# Fitting a helical minibinder to a Leeia DUF7793 protein

The starting design is a 65-residue minibinder that lays two helices against its target, a DUF7793 domain-containing protein from Leeia. Every structure and binding outcome here comes from computation rather than measurement.

Target sequence: MRPRVWLGADGIVRVDHGNDPLITLEDIQWAVTRQQELADCPCPVIVFGSGRPSVPPEVKRYLSGPALCGVTSALAYVLEGWYLHHLFRLSLLYNRPQIPCFAFSNEPDAVAWLQRYLTPPARQAG

Starting design: SLEEELELAEYYYVKFKQYYAEIKEDLKKRGDKELMKEVRSFAEESLASMARRIAKVRREIEEQQ

A model of the two together, with the target as the first chain:
């Protein structure tokens, strides 16, 4: 099923697949298209997942390959279950995605991590 | 709930073991000894950690019954 995609006031695109999603390559590509319509890219993204996400091998390959380079500056997963963090970290170690990726147990921590990937015009006094 | 947490934790424990086995087979075929060493270290620690936490959740549920 198509995820919900929106641009937050903080400049971070959010993608919510809902509960127990079967995540298809078509859903991911549609979400990327929506992101590009909503925001100047590259931009940071938060992905929400709950319950029992199903991620097919072709989706893992897509997310770990070059497709998101230049589109997504960093990708934060908000995963409520501690058990998901173990599986996610194993996947990161093995697949070594080409963009920064990390998992968090709550949205505020994800937003905090993503600050370094935001470049708003008002933050020029570096 | 604790019951929902246990169900999901046990499900992902099995998924983790399955994925770890697939990764080991791939890395063995590729002969990538350095990544195999890193993966084994992480996965064995994770399996032990998950097993302990699942046991704790299970005990908490049994204490409520």

The binder's first helix runs from target Arg52 and Tyr83, past Leu87 and Leu90, to Tyr94. Its second helix returns along target Arg96, Leu93, His86 and Trp82. The contact is largely hydrophobic, with salt bridges toward either end.

## Trial 1

Q: Y11W with K15Y: good idea or bad idea for binding?

A: Neither, really; predicted binding holds steady. On the binder's first helix, Trp11 rests against target Arg52 as tyrosine did. Tyr15 packs against target Leu87, which lysine only grazed, but binder Tyr19 loses that same leucine, so the contact may simply change hands. Neither edit is kept.

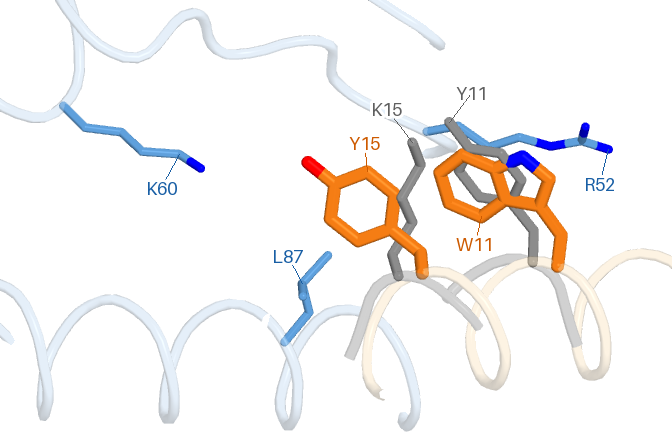
Y11W and K15Y near target Arg52, Lys60 and Leu87, with old side chains in gray, new ones in orange and target residues in blue. These views use one predicted model apiece and draw its polar contacts as dashes; the description keeps to bonds found in a majority of the models.

## Trial 2

Q: How would binding shift if the binder took on A9G and R53K?

A: It would probably strengthen. Ala9, on the first helix, sat against target Tyr83, whereas glycine only brushes Tyr83 and Trp82. On the second helix, Lys53 lies against target Trp82 as arginine did. Trimming may let the helices settle around these rings, though neither edit can be credited alone. Both are carried forward.

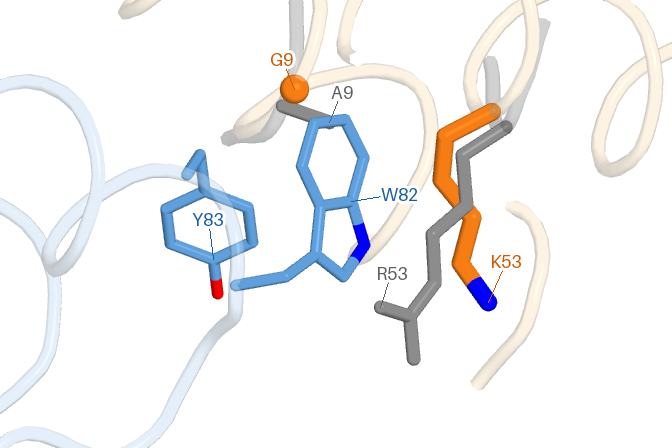
A9G and R53K beside target Trp82 and Tyr83.

## Trial 3

Q: Would adding R30M to the best design so far improve it?

A: No, it is a predicted setback. Arg30, late in the first helix, only skims target Tyr94, and methionine makes no lasting contact. Far away, binder Glu5 and Ile54 lose hold of target Trp82 while other contacts form. The local change does not readily explain the result, and Arg30 stays.

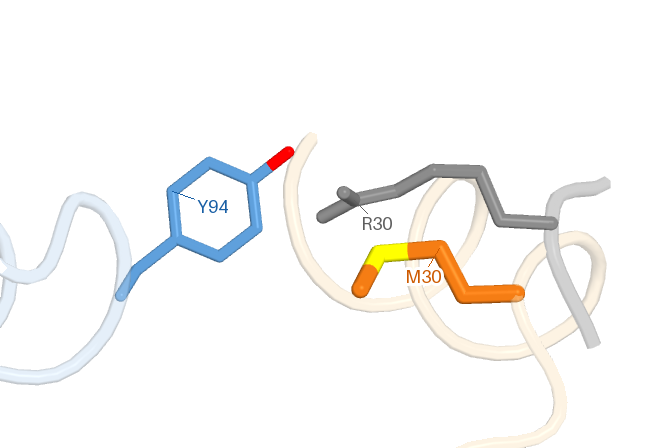
R30M beside target Tyr94.

## Trial 4

Q: Is the variant with E7K and R30M predicted to improve on the best design so far?

A: No, it is a step backward. Glu7, early in the first helix, forms a salt bridge with target Arg52. Lysine, positively charged like that arginine, finds no stable partner, and neither does Met30. Since R30M also lowers predicted binding alone, the cost of the charge reversal is unclear. Both are discarded.

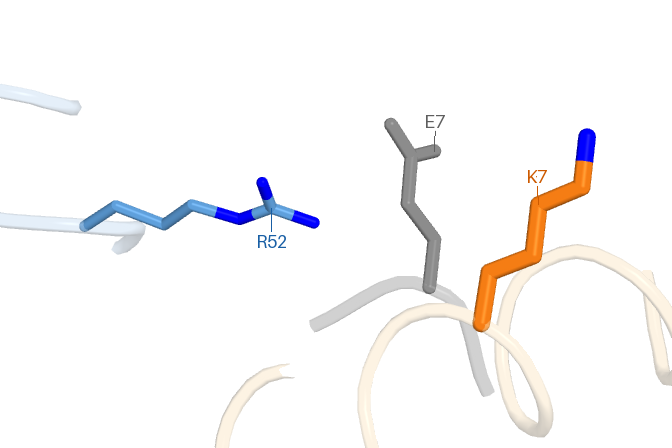
E7K beside target Arg52.

## Trial 5

Q: Do L27V and L35S together raise affinity?

A: No, predicted affinity falls sharply. Binder Leu27 and Leu35 flank the turn between the helices, against target Tyr94 and Leu93 respectively. The variant adopts a different pose: Val27 meets target Trp82, while Ser35 hydrogen-bonds to target Arg52 and touches Trp82 and Tyr83. The leucines may anchor the original orientation, and both stay.

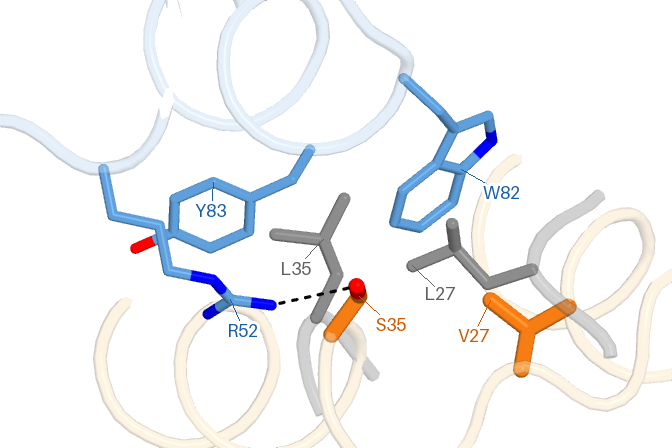
L27V and L35S with target Arg52, Trp82 and Tyr83, the old binder laid onto the new pose.

## Trial 6

Q: Would dropping Y11S with F16W from the panel mean missing a better binder?

A: No, drop it; modelled binding declines. Ser11 hydrogen-bonds to target Arg52 in place of tyrosine's packing. Midway along the first helix, Trp16 keeps phenylalanine's contacts with target Leu87 and Leu90 but loses His86, as does binder Ser46. The larger ring may fit poorly, though the loss of Tyr11 could also be responsible.

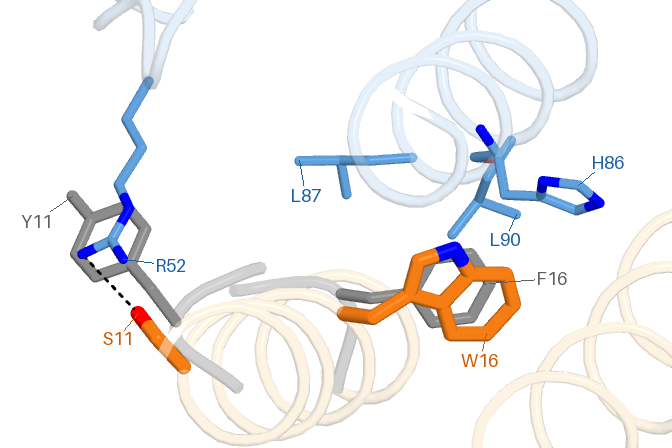
Y11S and F16W with target Arg52, His86, Leu87 and Leu90.

## Trial 7

Q: Is D32N a good idea or a bad one for binding?

A: Neither; computed binding stays about level. Asp32, in the binder's loop, has only a glancing contact with target Arg96, and asparagine has no consistent one. The negative charge seems to contribute little here. The edit is not adopted.

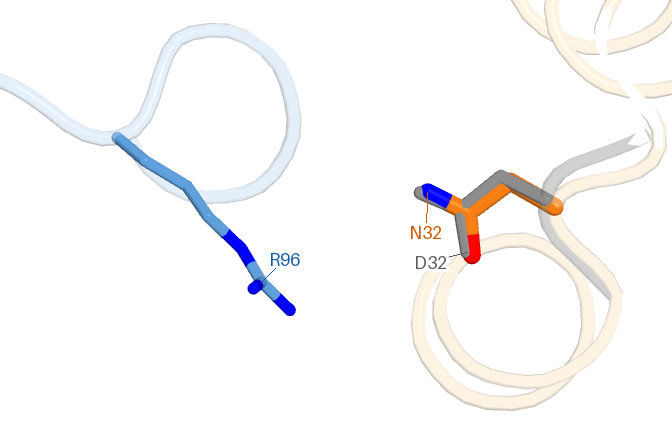
D32N beside target Arg96.

## Trial 8

Q: How would binding respond to A43S?

A: It would probably not shift. Ala43, on the second helix, makes no regular contact with the target, and serine just reaches target Leu90. A small hydroxyl presumably offers a leucine little. Alanine stays.

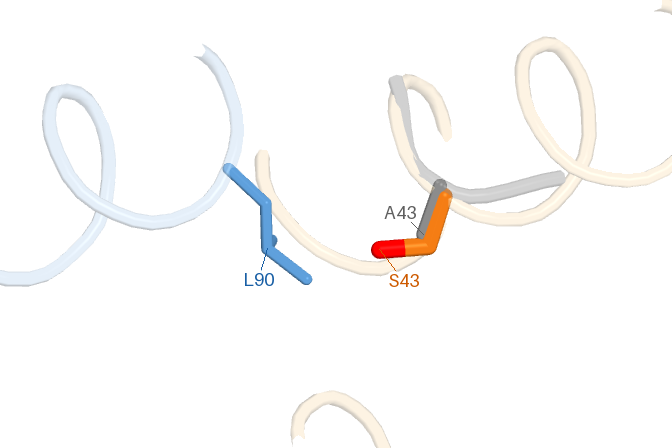
A43S beside target Leu90.

## Trial 9

Q: Would swapping the best design so far for the G9L variant be an improvement?

A: No, a setback is predicted. Leucine restores packing against target Tyr83, but binder Glu5 loses its hydrogen bond to target Trp82, and binder Ile54 slips off that ring. Bulk at position 9 may prop this end of the binder away, which would also fit the earlier gain when alanine became glycine alongside R53K. Gly9 stays.

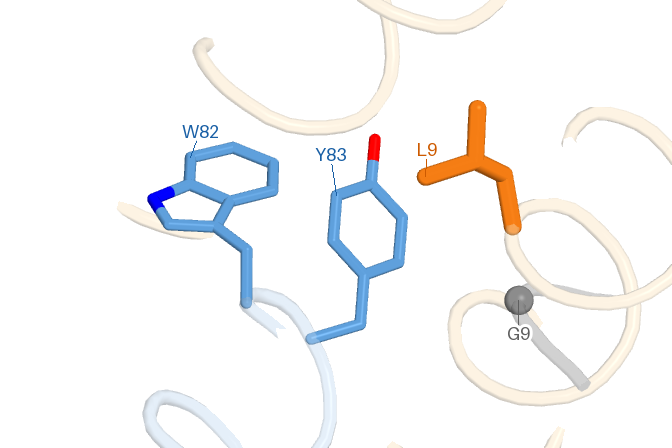
G9L beside target Trp82 and Tyr83.

## Trial 10

Q: Is F16R with E38Q predicted to beat the best design so far?

A: No, it is a large step backward, and the variant cannot be placed reliably on the target. Binder Phe16 had covered target His86, Leu87 and Leu90, while Glu38, on the second helix, lightly touched target Leu93. Putting a charge on that central hydrophobic patch is the likelier cause, but the edits are not separated. Neither is kept.

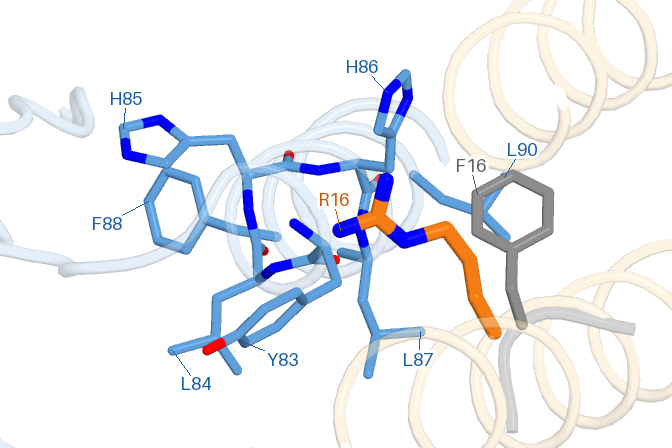
F16R laid onto the earlier design's pose, with target Tyr83 through Phe88 and Leu90.

## Trial 11

Q: Is L35Y with K53W a gain-of-affinity pair?

A: No, it reduces predicted affinity. Binder Leu35 packed against target Leu93; tyrosine instead lies against target Tyr94 and Arg96, hydrogen-bonding to Arg96 and the backbone of Leu93 and Tyr94. Binder Trp53 still meets target Trp82, but binder Glu5 and Ile54 lose it, and binder Glu7 loses its salt bridge. Larger side chains at both ends may unseat the helices. Both edits are dropped.

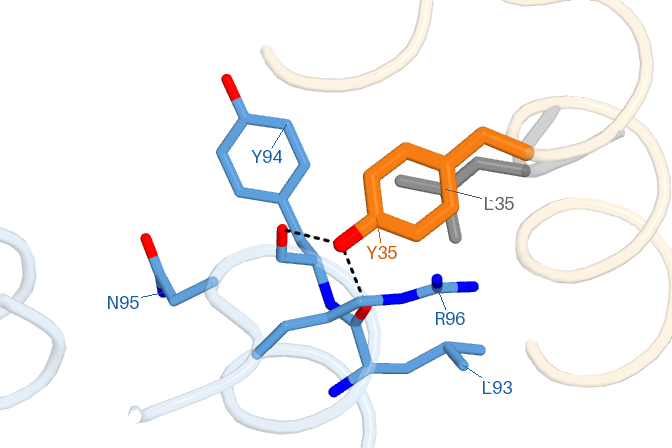
L35Y with target Leu93, Tyr94, Asn95 and Arg96.

## Trial 12

Q: If I leave Y12G off the panel, do I miss a better binder?

A: Yes, keep it; it is predicted to bind better. Tyr12, on the first helix, packed against target Arg52, Tyr83, Leu84 and Leu87 and hydrogen-bonded to the backbone of target Pro53. Glycine only grazes Tyr83 and Leu87. However, binder Tyr11 now reaches Tyr83, and binder Lys15 takes over Leu87 from Tyr19. Despite its contacts, the ring may have been a wedge holding the helix off. Y12G joins the best design so far.

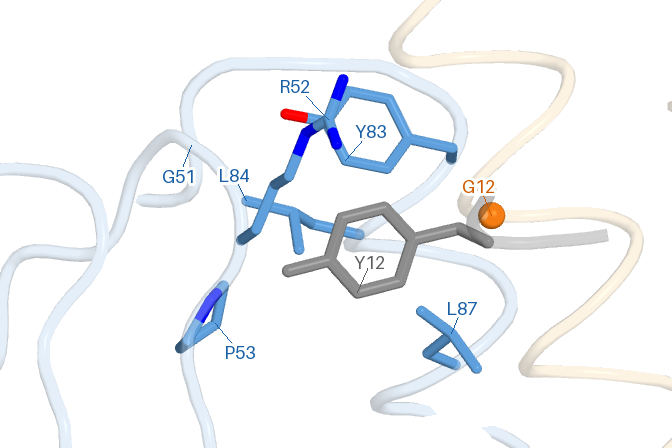
Y12G with target Gly51, Arg52, Pro53, Tyr83, Leu84 and Leu87.

## Trial 13

Q: M50L: good or bad for binding?

A: Neither, as predicted binding is about the same. On the second helix, leucine retains methionine's contacts with target Trp82 and His86 and adds Tyr83. Either hydrophobic side chain appears to serve against these rings. Met50 stays.

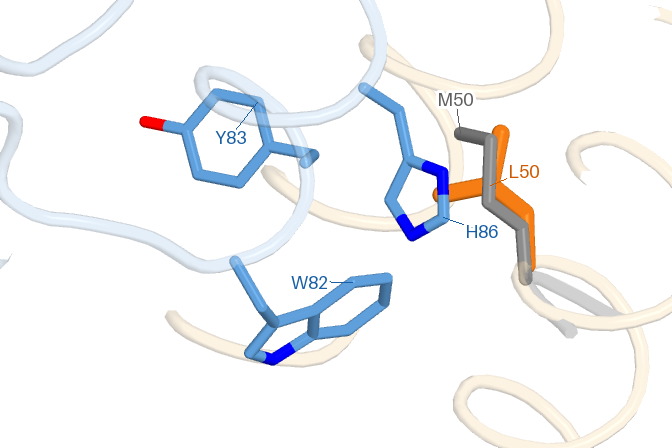
M50L with target Trp82, Tyr83 and His86.

## Trial 14

Q: What would E5D do to binding?

A: It would likely weaken it. Near the start of the first helix, aspartate hydrogen-bonds to target Trp82 just as glutamate does, so the contacts leave the decline unexplained. The shorter side chain might strain to make the bond, and aspartate generally favors helices less. Glu5 stays.

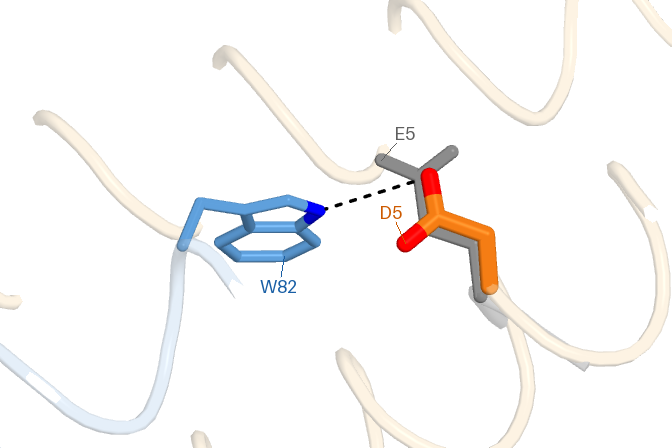
E5D beside target Trp82.

## Trial 15

Q: Would V57L improve the best design so far?

A: No, it is predicted to be a lateral change. Val57, late in the second helix, has no sustained target contact, and leucine reaches only the fringe of target Trp82. That touch is apparently too light to matter, and valine stays.

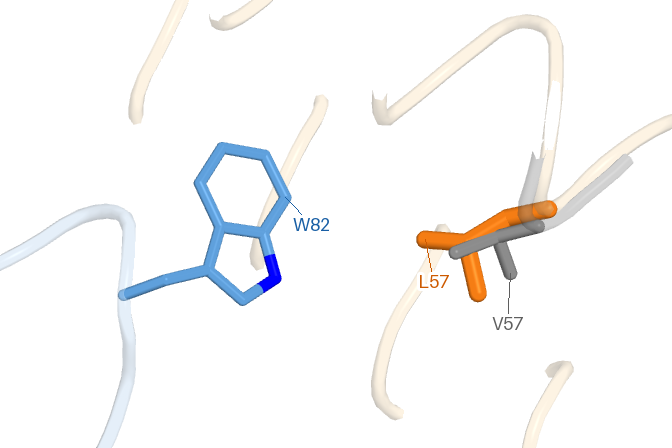
V57L beside target Trp82.

## Trial 16

Q: Is Y11Q with F42V expected to improve on the best design so far?

A: No, it is expected to bind far worse. Binder Tyr11 covered target Arg52 and Tyr83, and glutamine holds neither; nearby binder Leu8 loses both too. On the second helix, Phe42 spanned target Arg89, Leu90 and Leu93, while valine reaches only Leu93. Losing either broad aromatic surface could account for the fall. Both rings stay.

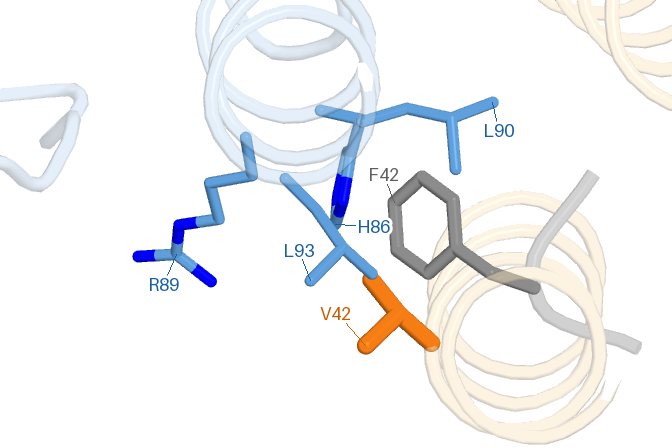
F42V with target His86, Arg89, Leu90 and Leu93.

## Trial 17

Q: Does L8H with M50E bring a gain in affinity?

A: No, predicted affinity drops steeply. Binder Leu8 packed against target Arg52 and Tyr83, but histidine merely brushes Arg52. Binder Glu50 keeps target Trp82 and loses His86, and the hydrogen bonds from binder Glu5 and Tyr19 disappear. Polar groups probably suit this ring-rich surface poorly, consistent with leucine being tolerated at position 50, though neither edit is isolated. Neither is kept.

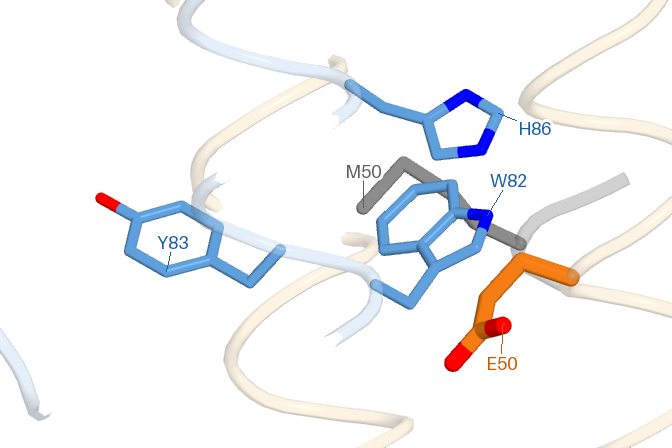
M50E with target Trp82, Tyr83 and His86.

## The best design overall

The design from trial 12, carrying A9G, Y12G and R53K, comes out on top. It is predicted to bind far better than the start, with a confidently modelled interface.

Final design: SLEEELELGEYGYVKFKQYYAEIKEDLKKRGDKELMKEVRSFAEESLASMARKIAKVRREIEEQQ

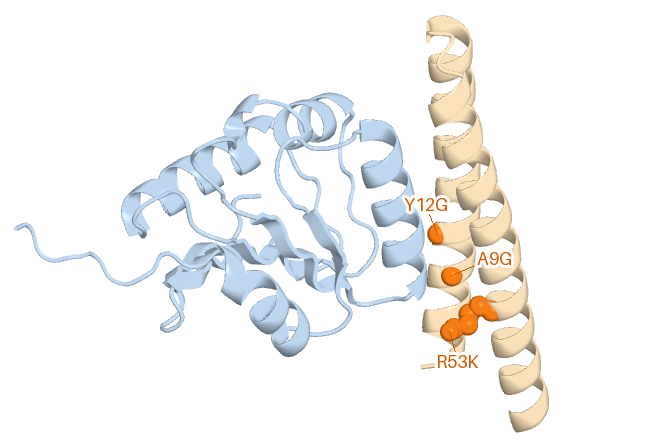
The whole final complex, with the target in pale blue, the binder in pale orange and side chains that differ from the start as orange spheres.

## What this target wants from a binder

The predictions favor hydrophobic cover along the target's surface from Trp82 to Tyr94. Binder Phe16 and Phe42 occupy the middle, around target Leu90. At one end, binder Ile23, Leu27, Leu35 and Val39 meet target Leu93 and Tyr94. At the other, they favor Leu8 and an aromatic residue at binder position 11 by target Arg52 and Tyr83, with methionine or leucine at position 50 against target Trp82 and His86. Much of this evidence comes from paired edits, so individual contributions remain uncertain.

Polar contacts complete the modelled interface: binder Glu5 to target Trp82, Tyr19 to target Asn95, Asp26 to target Tyr94, Ser46 to target His86, and Glu38 to target Arg96. Glutamate is favored over aspartate at position 5, and arginine over methionine at position 30.

The predictions also favor leaving room near target Tyr83, with glycine at binder positions 9 and 12. They argue against bulk there, against making the main hydrophobic contacts polar or charged, and against assuming that a side chain with more contacts makes a better binder.